# Mutating a nanobody against a DUF5329 protein

The site on this *Variovorax* DUF5329 domain-containing protein poses a problem of mixed chemistry. A helical face presents acidic and basic side chains alongside histidines and small nonpolar patches, with strands and loops at its edge. A binder has to cover this surface while compensating the polar groups it removes from water.

Target sequence: MNLIRFLQRLLATTAVALCVAGLAYATPSPSEQKVIETLIERVADHKSMKFMRNGEEHDAAEAARHLRAKYDHFKDKIVTAEDFIRLCGTRSEVTKVPYKVRTANKGTRNSADFLHEELRQVRRQAKV

Starting nanobody (VHH): QVQLVESGGGLVQSGDSLRLSCTASGRISDLNVIGWYRQAPGKRRELVADIFSSGKLAYADSVKGRFTISRDNTKDTVYLQMNSLKPEDTAVYYCNAEDPRDGAEYWGKGTQVTVSS

The two are predicted to dock like this:
Amino acid sequence: MNLIRFLQRLLATTAVALCVAGLAYATPSPSEQKVIETLIERVADHKSMKFMRNGEEHDAAEAARHLRAKYDHFKDKIVTAEDFIRLCGTRSEVTKVPYKVRTANKGTRNSADFLHEELRQVRRQAKV
Amino acid sequence: QVQLVESGGGLVQSGDSLRLSCTASGRISDLNVIGWYRQAPGKRRELVADIFSSGKLAYADSVKGRFTISRDNTKDTVYLQMNSLKPEDTAVYYCNAEDPRDGAEYWGKGTQVTVSS
């Protein structure tokens, strides 16, 4: 009787500690970190792309810089590349205005839509 | 709103060194990135060097090994040490920072760097 109650209390204590520890470590896995970094590198390589933020146009290198900066800032809240796109590449958190991209010959579209297309390509290449 | 003030520009000879400073009116540790752009006459503005909120650094390929970015959070100041200067480094150098919440950019007025041959 006492041994079973002791083990039950020990298991409950361990489960609570693991849950708290797990909540404190919201970071991407090594493979997901590589996906996110590859996505940012692909953005930097779209030399003809323009990134519209706060009424200003930015080139591909500036867009990649912005994404790296927000990724670094939000790192403790990002687990997946989808989290990265939502937190870093989608909109101003102050104005709620969506970020836009303009590619040569394709007009203006939401940055999030462009990044999800790039992410699908990155994930397909990883699955060989 | 953050204000950025550059100093340290000037006229130097090829091979010389200069140190630029950028002092912020707010905490630079609260910005997601702070760094340097440059713009030469008739050219687009280009990234030179960045320091991210984590302390990670990035450099343009054209300046790697010659330029070093650093910060002093107690003075809210970012430095650009420019060694082995070349005539192609001639530009107005601008301090730039981003606010993490809205991606708003803050720009200094710029400081002229002129490198004679």

Residues are numbered sequentially along each chain, not by an antibody scheme. Every structure and binding outcome described here is computed rather than measured.

In the starting model, the binder's Tyr37, Asp50, Asn96 and Glu98 surround target Arg65, while CDR2 lies against target Arg68, Ala69 and Asp72. Each trial mutates the baseline, meaning the best design so far, and is compared with it.

## 1. S54N

The binder's Ser54, in CDR2, hydrogen-bonds to target Asp72 through both backbone and side chain. The modeled complex suggests that S54N greatly loosens binding. No reliable pose emerges, so the cause is uncertain, although the larger amide may fit poorly here. The starting design remains the baseline.

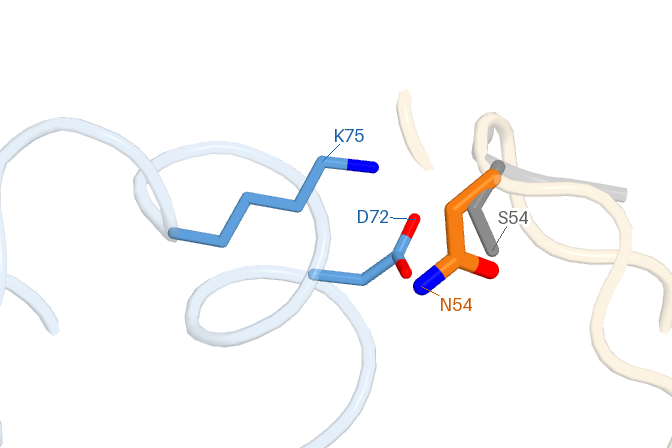
S54N laid onto the earlier design's pose near target Asp72 and Lys75, with the old side chain gray, the new one orange and target residues blue. The close-ups each come from a single predicted structure, whose polar contacts are dashed; the discussion ignores those that don't recur across predictions.

## 2. S54G

S54G removes the side chain of the same serine, and with it the hydroxyl bonded to target Asp72. The predicted result is a large loss in affinity, and the mutation is discarded. The variant cannot be placed with confidence. Glycine may make the CDR2 turn too flexible.

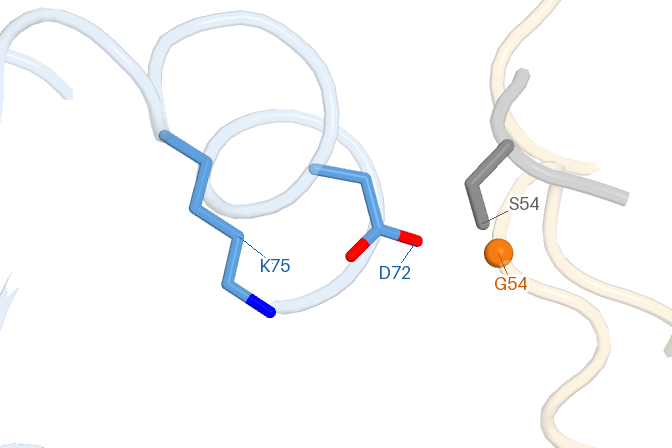
S54G with target Asp72 and Lys75.

## 3. N32I

N32I puts a branched hydrocarbon in place of a CDR1 amide that rests against target Ala69 and His73. Predicted affinity is reduced, so Asn32 stays. Without a dependable pose, a preference for a polar group beside the histidine is only a conjecture.

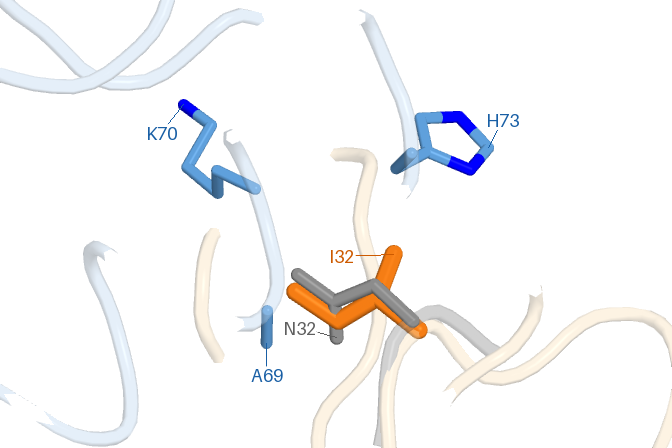
N32I with target Ala69, Lys70 and His73.

## 4. F52V

F52V shortens the CDR2 side chain that lies across target Arg68 and Ala69. The variant is predicted to be a much weaker binder than the baseline and is dropped. Its placement is uncertain, but valine plausibly cannot cover the stretch of helix that the ring does.

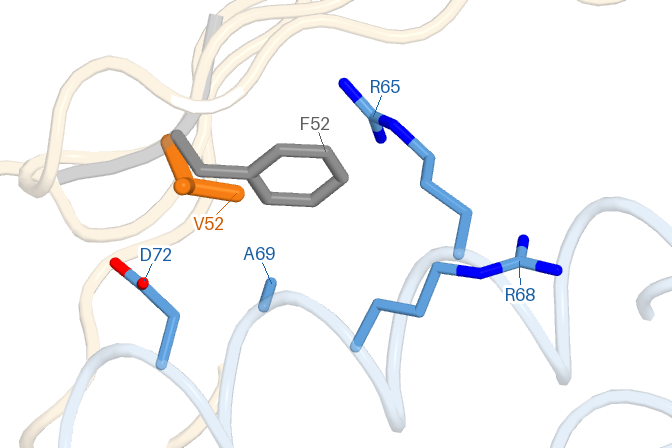
F52V laid onto the earlier design's pose, with target Arg65, Arg68, Ala69 and Asp72.

## 5. E98F and G103D

Both mutations lie in CDR3. The binder's Glu98 forms salt bridges with target Arg53 and Arg65 and a hydrogen bond with His66, while Gly103 only grazes target Arg53, Asn54, His66 and Tyr99. Modeling suggests that the pair tightens binding, and it becomes the baseline.

Phe98 packs against target His66 and Ala69. Asp103 hydrogen-bonds to target Asn54, Ser92 and Tyr99 and touches Val94, while the binder's Arg101 and Asp102 lose their contacts with the target's loops. Nonpolar cover on the helix and a new polar anchor may together outweigh the lost salt bridges, but neither mutation can be credited alone.

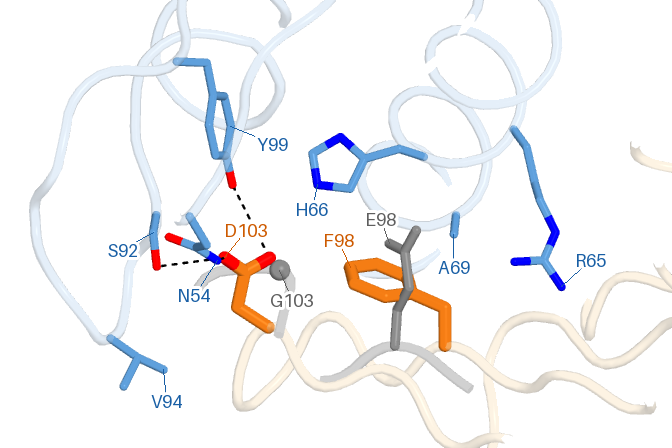
E98F and G103D with target Asn54, Arg65, His66, Ala69, Ser92, Val94 and Tyr99.

## 6. S54N

S54N is tried on the new baseline, where the serine retains a side-chain hydrogen bond to target Asp72. The prediction points to a loss in affinity, and serine is kept. The asparagine scarcely reaches Asp72, suggesting that it adds bulk without a useful interaction in this pose.

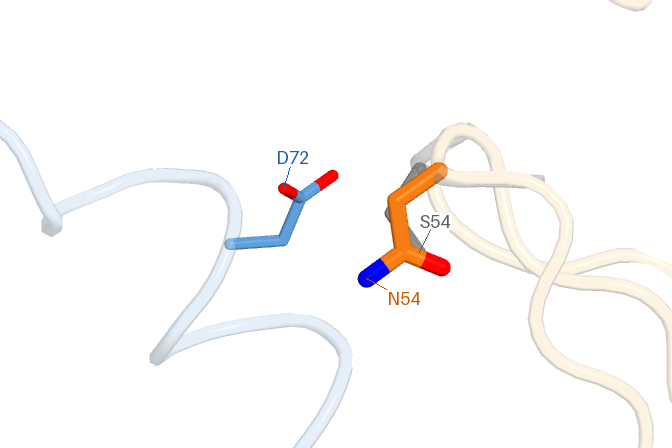
S54N with target Asp72.

## 7. V33I and F52Y

V33I enlarges a CDR1 residue lying on target Arg65 and Ala69. F52Y adds a hydroxyl to the ring that now covers target Arg65, Arg68 and Ala69. Computed affinity is essentially unchanged, and the baseline stands.

Ile33 keeps the valine's contacts, while Tyr52 trades target Arg65 for Asp72. CDR3 gains some contacts, and framework Leu47 loses target Ala61. Both mutations appear tolerated, although opposing effects could cancel.

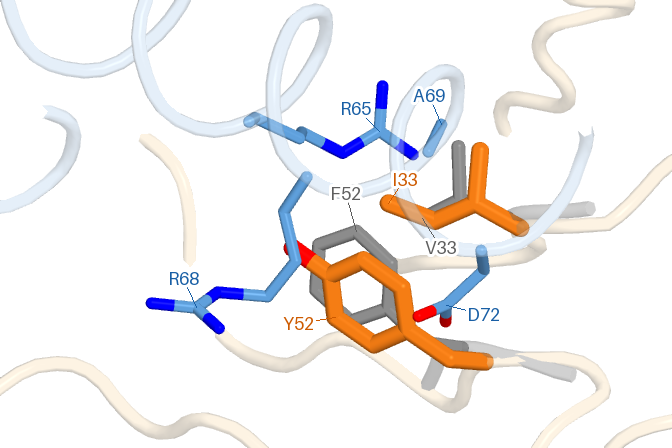
F52Y and V33I with target Arg65, Arg68, Ala69 and Asp72.

## 8. F98N

F98N replaces the CDR3 ring on target His66 and Ala69 with a small amide. This variant is expected to bind far more weakly than the baseline and is set aside. No trustworthy pose is obtained, but the result is consistent with the ring's broad nonpolar surface mattering here.

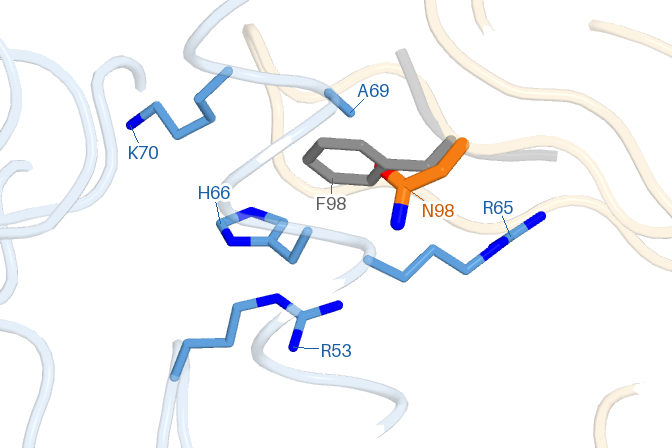
F98N with target Arg53, Arg65, His66, Ala69 and Lys70.

## 9. A97P

A97P constrains the base of CDR3, where the alanine only brushes target Arg65. The model indicates looser binding, so alanine stays.

Pro97 makes no persistent target contact. The binder's Asp103 gains bonds to target Arg53, His66 and Lys70, but framework Arg45 loses its salt bridge to target Glu62 and Leu47 leaves target Ala61. Proline may distort the loop's base and shift the interface.

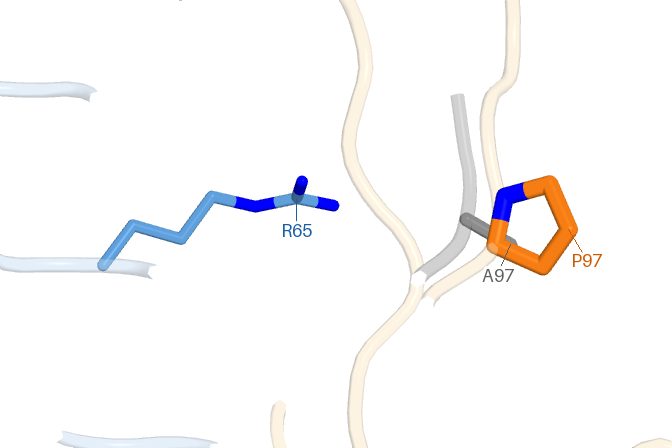
A97P with target Arg65.

## 10. F98K

F98K substitutes a flexible, positively charged chain for the ring against target His66 and Ala69. A large loss in affinity is predicted, and Phe98 is retained.

Lys98 hydrogen-bonds to His66 but gives up Ala69 and sits near target Arg53, whose salt bridge with the binder's Glu105 disappears. Repulsion probably adds to the cost of removing the ring, a loss shared with F98N.

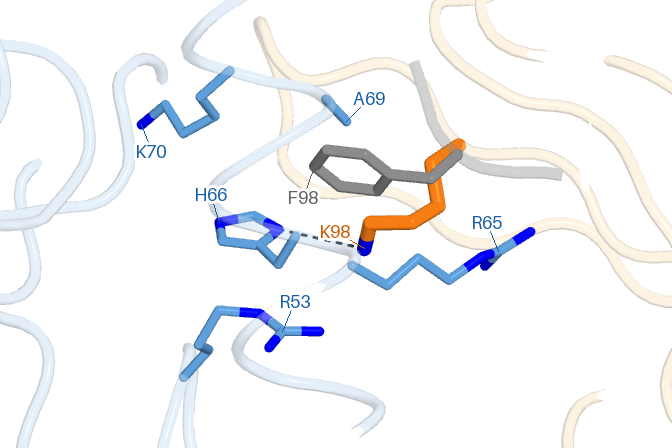
F98K with target Arg53, Arg65, His66, Ala69 and Lys70.

## 11. N96P

N96P alters a residue at the start of CDR3 that hydrogen-bonds to target Arg65 through both side chain and backbone. Modeled affinity is reduced, and the mutation is not kept.

Pro96 preserves only the backbone bond. The binder's Tyr37 gains packing on Arg65, but Leu47 loses contact with both target Ala61 and Arg65. The missing amide partner, proline's backbone constraint or both may be responsible.

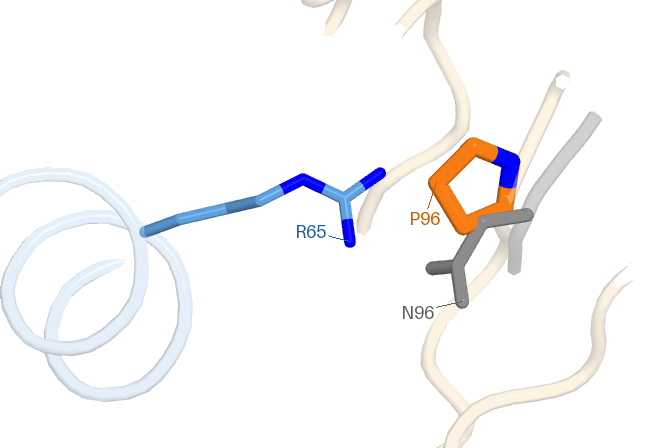
N96P with target Arg65.

## 12. S54A

S54A removes the CDR2 hydroxyl that bonds to target Asp72 but leaves a methyl group. The variant is predicted to bind about as well as the baseline, which is retained. Ala54 makes only marginal contact with Asp72, so that hydrogen bond appears dispensable here. Its loss alone is therefore unlikely to explain the asparagine result in trial 6.

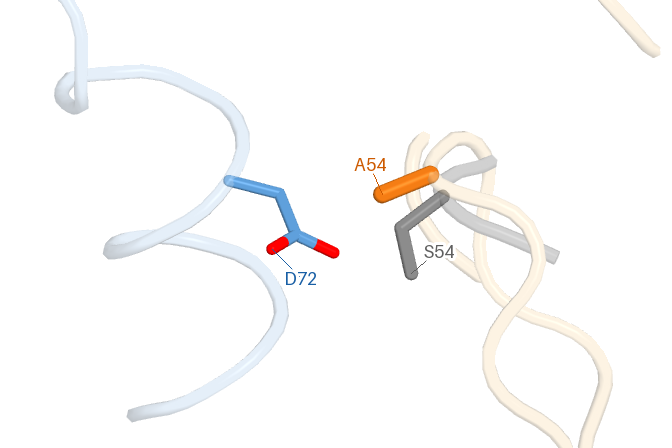
S54A with target Asp72.

## 13. P100V

P100V replaces a CDR3 proline that rests on target Lys70 and His73. The modeled complex suggests tighter binding, and the variant becomes the baseline.

Val100 keeps those contacts and extends to target Ala69 and Phe74, while the binder's Asn32 gains a hydrogen bond to His73. The branched side chain probably fills this partly nonpolar patch more fully, and releasing the proline constraint may help the loop settle.

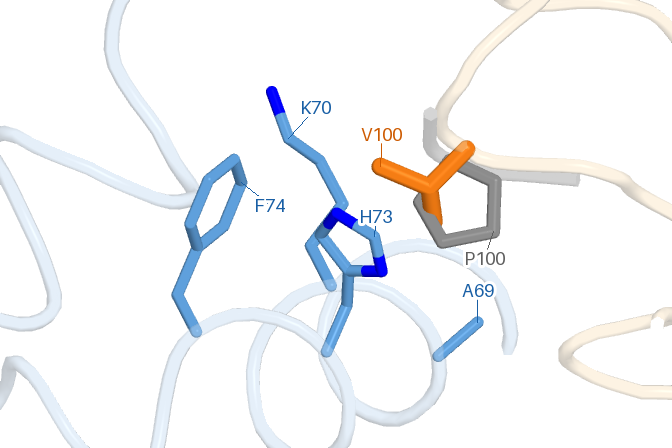
P100V with target Ala69, Lys70, His73 and Phe74.

## 14. D103N

D103N neutralizes the CDR3 aspartate, which hydrogen-bonds to target Asn54 and Ser92 and packs against Ser92 and Val94. The prediction shows no real difference in affinity, so Asp103 stays. Asn103 preserves the hydrogen bonds and the Val94 contact. On this baseline, shape and hydrogen bonding seem to matter more than charge.

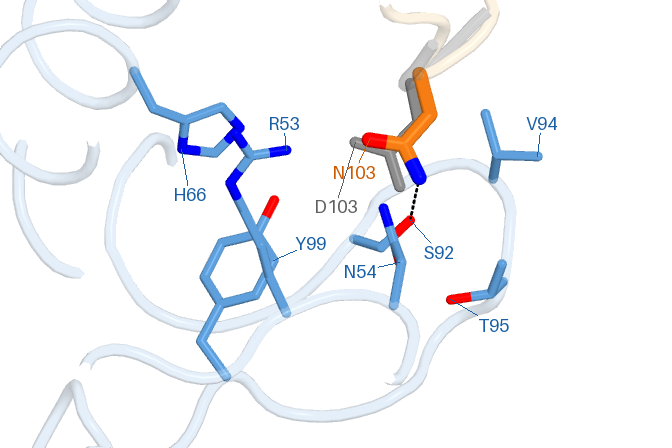
D103N with target Arg53, Asn54, His66, Ser92, Val94, Thr95 and Tyr99.

## 15. I34L and V100S

I34L changes a CDR1 residue that barely reaches target Arg65. V100S places a hydroxyl where valine covers target Ala69, Lys70, His73 and Phe74. Predicted affinity is sharply reduced, and neither mutation is kept.

Leu34 remains peripheral. Ser100 makes hydrogen bonds to Ala69 and Lys70 but loses Phe74, and the binder's Asn32 loses its bond to His73. Poorer nonpolar packing is the likelier cause, though an effect of Leu34 on the nanobody's fold cannot be excluded.

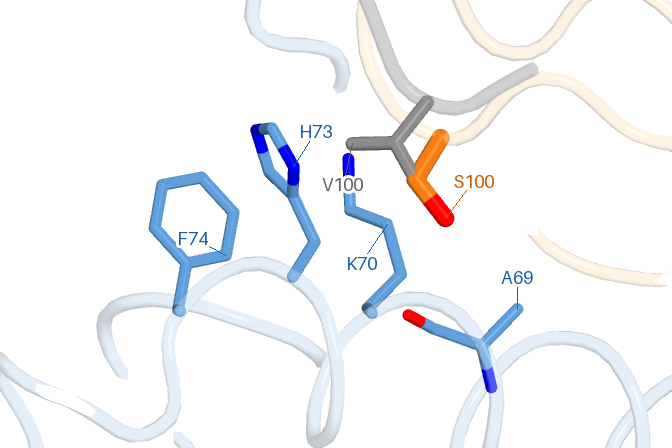
V100S with target Ala69, Lys70, His73 and Phe74.

## 16. S53A and D103T

S53A removes a CDR2 hydroxyl that by now only skims target Asp72. D103T replaces the aspartate that engages target Asn54, Ser92 and Val94. The variant is predicted to be a far weaker binder, leaving the baseline in place.

Ala53 is similarly marginal. Thr103 keeps a bond to target Asn54 and touches Arg53 but loses Ser92 and Val94, and the binder's Val100 leaves target Phe74. Threonine may lack the reach that aspartate and asparagine share, although S53A could also contribute.

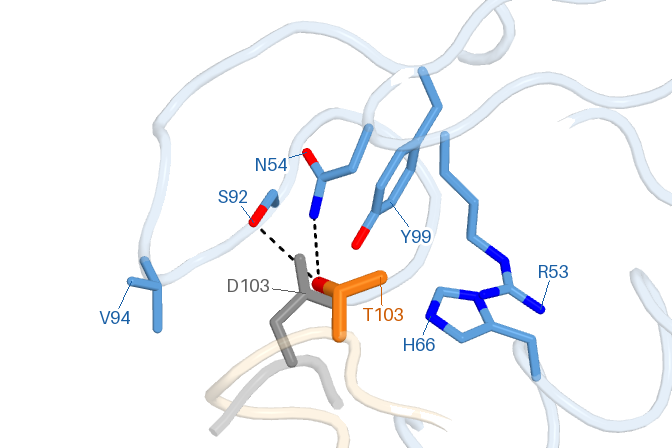
D103T with target Arg53, Asn54, His66, Ser92, Val94 and Tyr99.

## 17. S54N

S54N is tested with Val100 present, where the serine both packs against and hydrogen-bonds to target Asp72. Modeling suggests no appreciable change in binding, and serine is retained. This time the asparagine keeps a hydrogen bond to Asp72. Its cost evidently depends on the rest of the binder, though the contacts do not fully explain why.

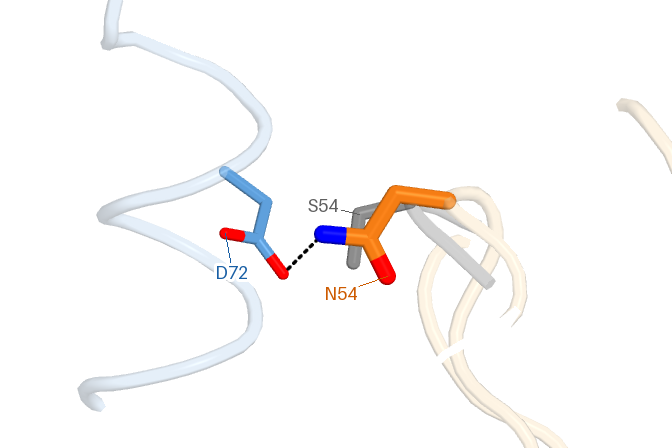
S54N with target Asp72.

## 18. E105D

E105D shortens a CDR3 side chain that forms a salt bridge with target Arg65 but lies near the like-charged target Glu56. The predicted result is a gain in affinity, and the mutation is carried forward.

Asp105 bridges target Arg53 and Arg65, hydrogen-bonds to His66 and is no longer close to Glu56. The binder's Asp103 also gains a salt bridge to Arg53, while Ser54 loses its bond to target Asp72. The shorter chain probably positions the same charge better among the basic groups.

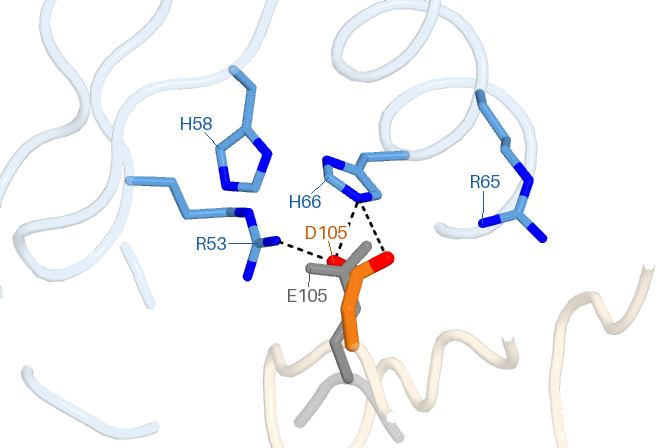
E105D with target Arg53, His58, Arg65 and His66.

## The resulting design

The best design carries E98F, P100V, G103D and E105D, all in CDR3. It is predicted to bind far better than the starting nanobody, with a confidently modeled interface.

Final sequence: QVQLVESGGGLVQSGDSLRLSCTASGRISDLNVIGWYRQAPGKRRELVADIFSSGKLAYADSVKGRFTISRDNTKDTVYLQMNSLKPEDTAVYYCNAFDVRDDADYWGKGTQVTVSS

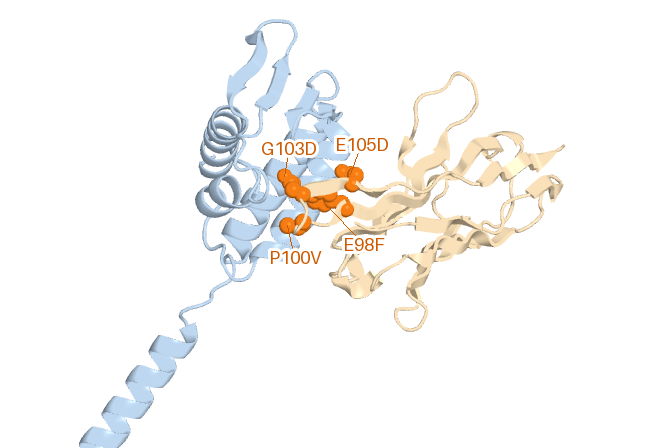
The final complex, with the target pale blue, the binder pale orange and side chains that differ from the start as orange spheres.

## What the target wants from a binder

The predictions favor nonpolar cover along the target helix. This means an aromatic ring at binder position 52 over target Arg68 and Ala69, phenylalanine at 98 over His66 and Ala69, and valine at 100 reaching Phe74. The binder's Asn32 adds a polar partner for target His73.

Beside this strip, the models favor well-placed acids and amides. The binder's Asp50, Asn96 and Asp105 engage target Arg65, with Asp105 also reaching Arg53, and framework Arg45 pairs with target Glu62. Binder position 103 suits aspartate or asparagine, either of which links target Asn54 and Ser92. Hydrogen bonding to target Asp72 appears optional, and no replacement for the binder's Ser54 improves on it.

The predictions disfavor valine at binder position 52, isoleucine at 32, asparagine or lysine at 98, and proline at 96 or 97. Glycine at 54 fares poorly in the starting design, and asparagine there is at best neutral. Serine at 100 and threonine at 103 also look unfavorable, although each appears only alongside another mutation.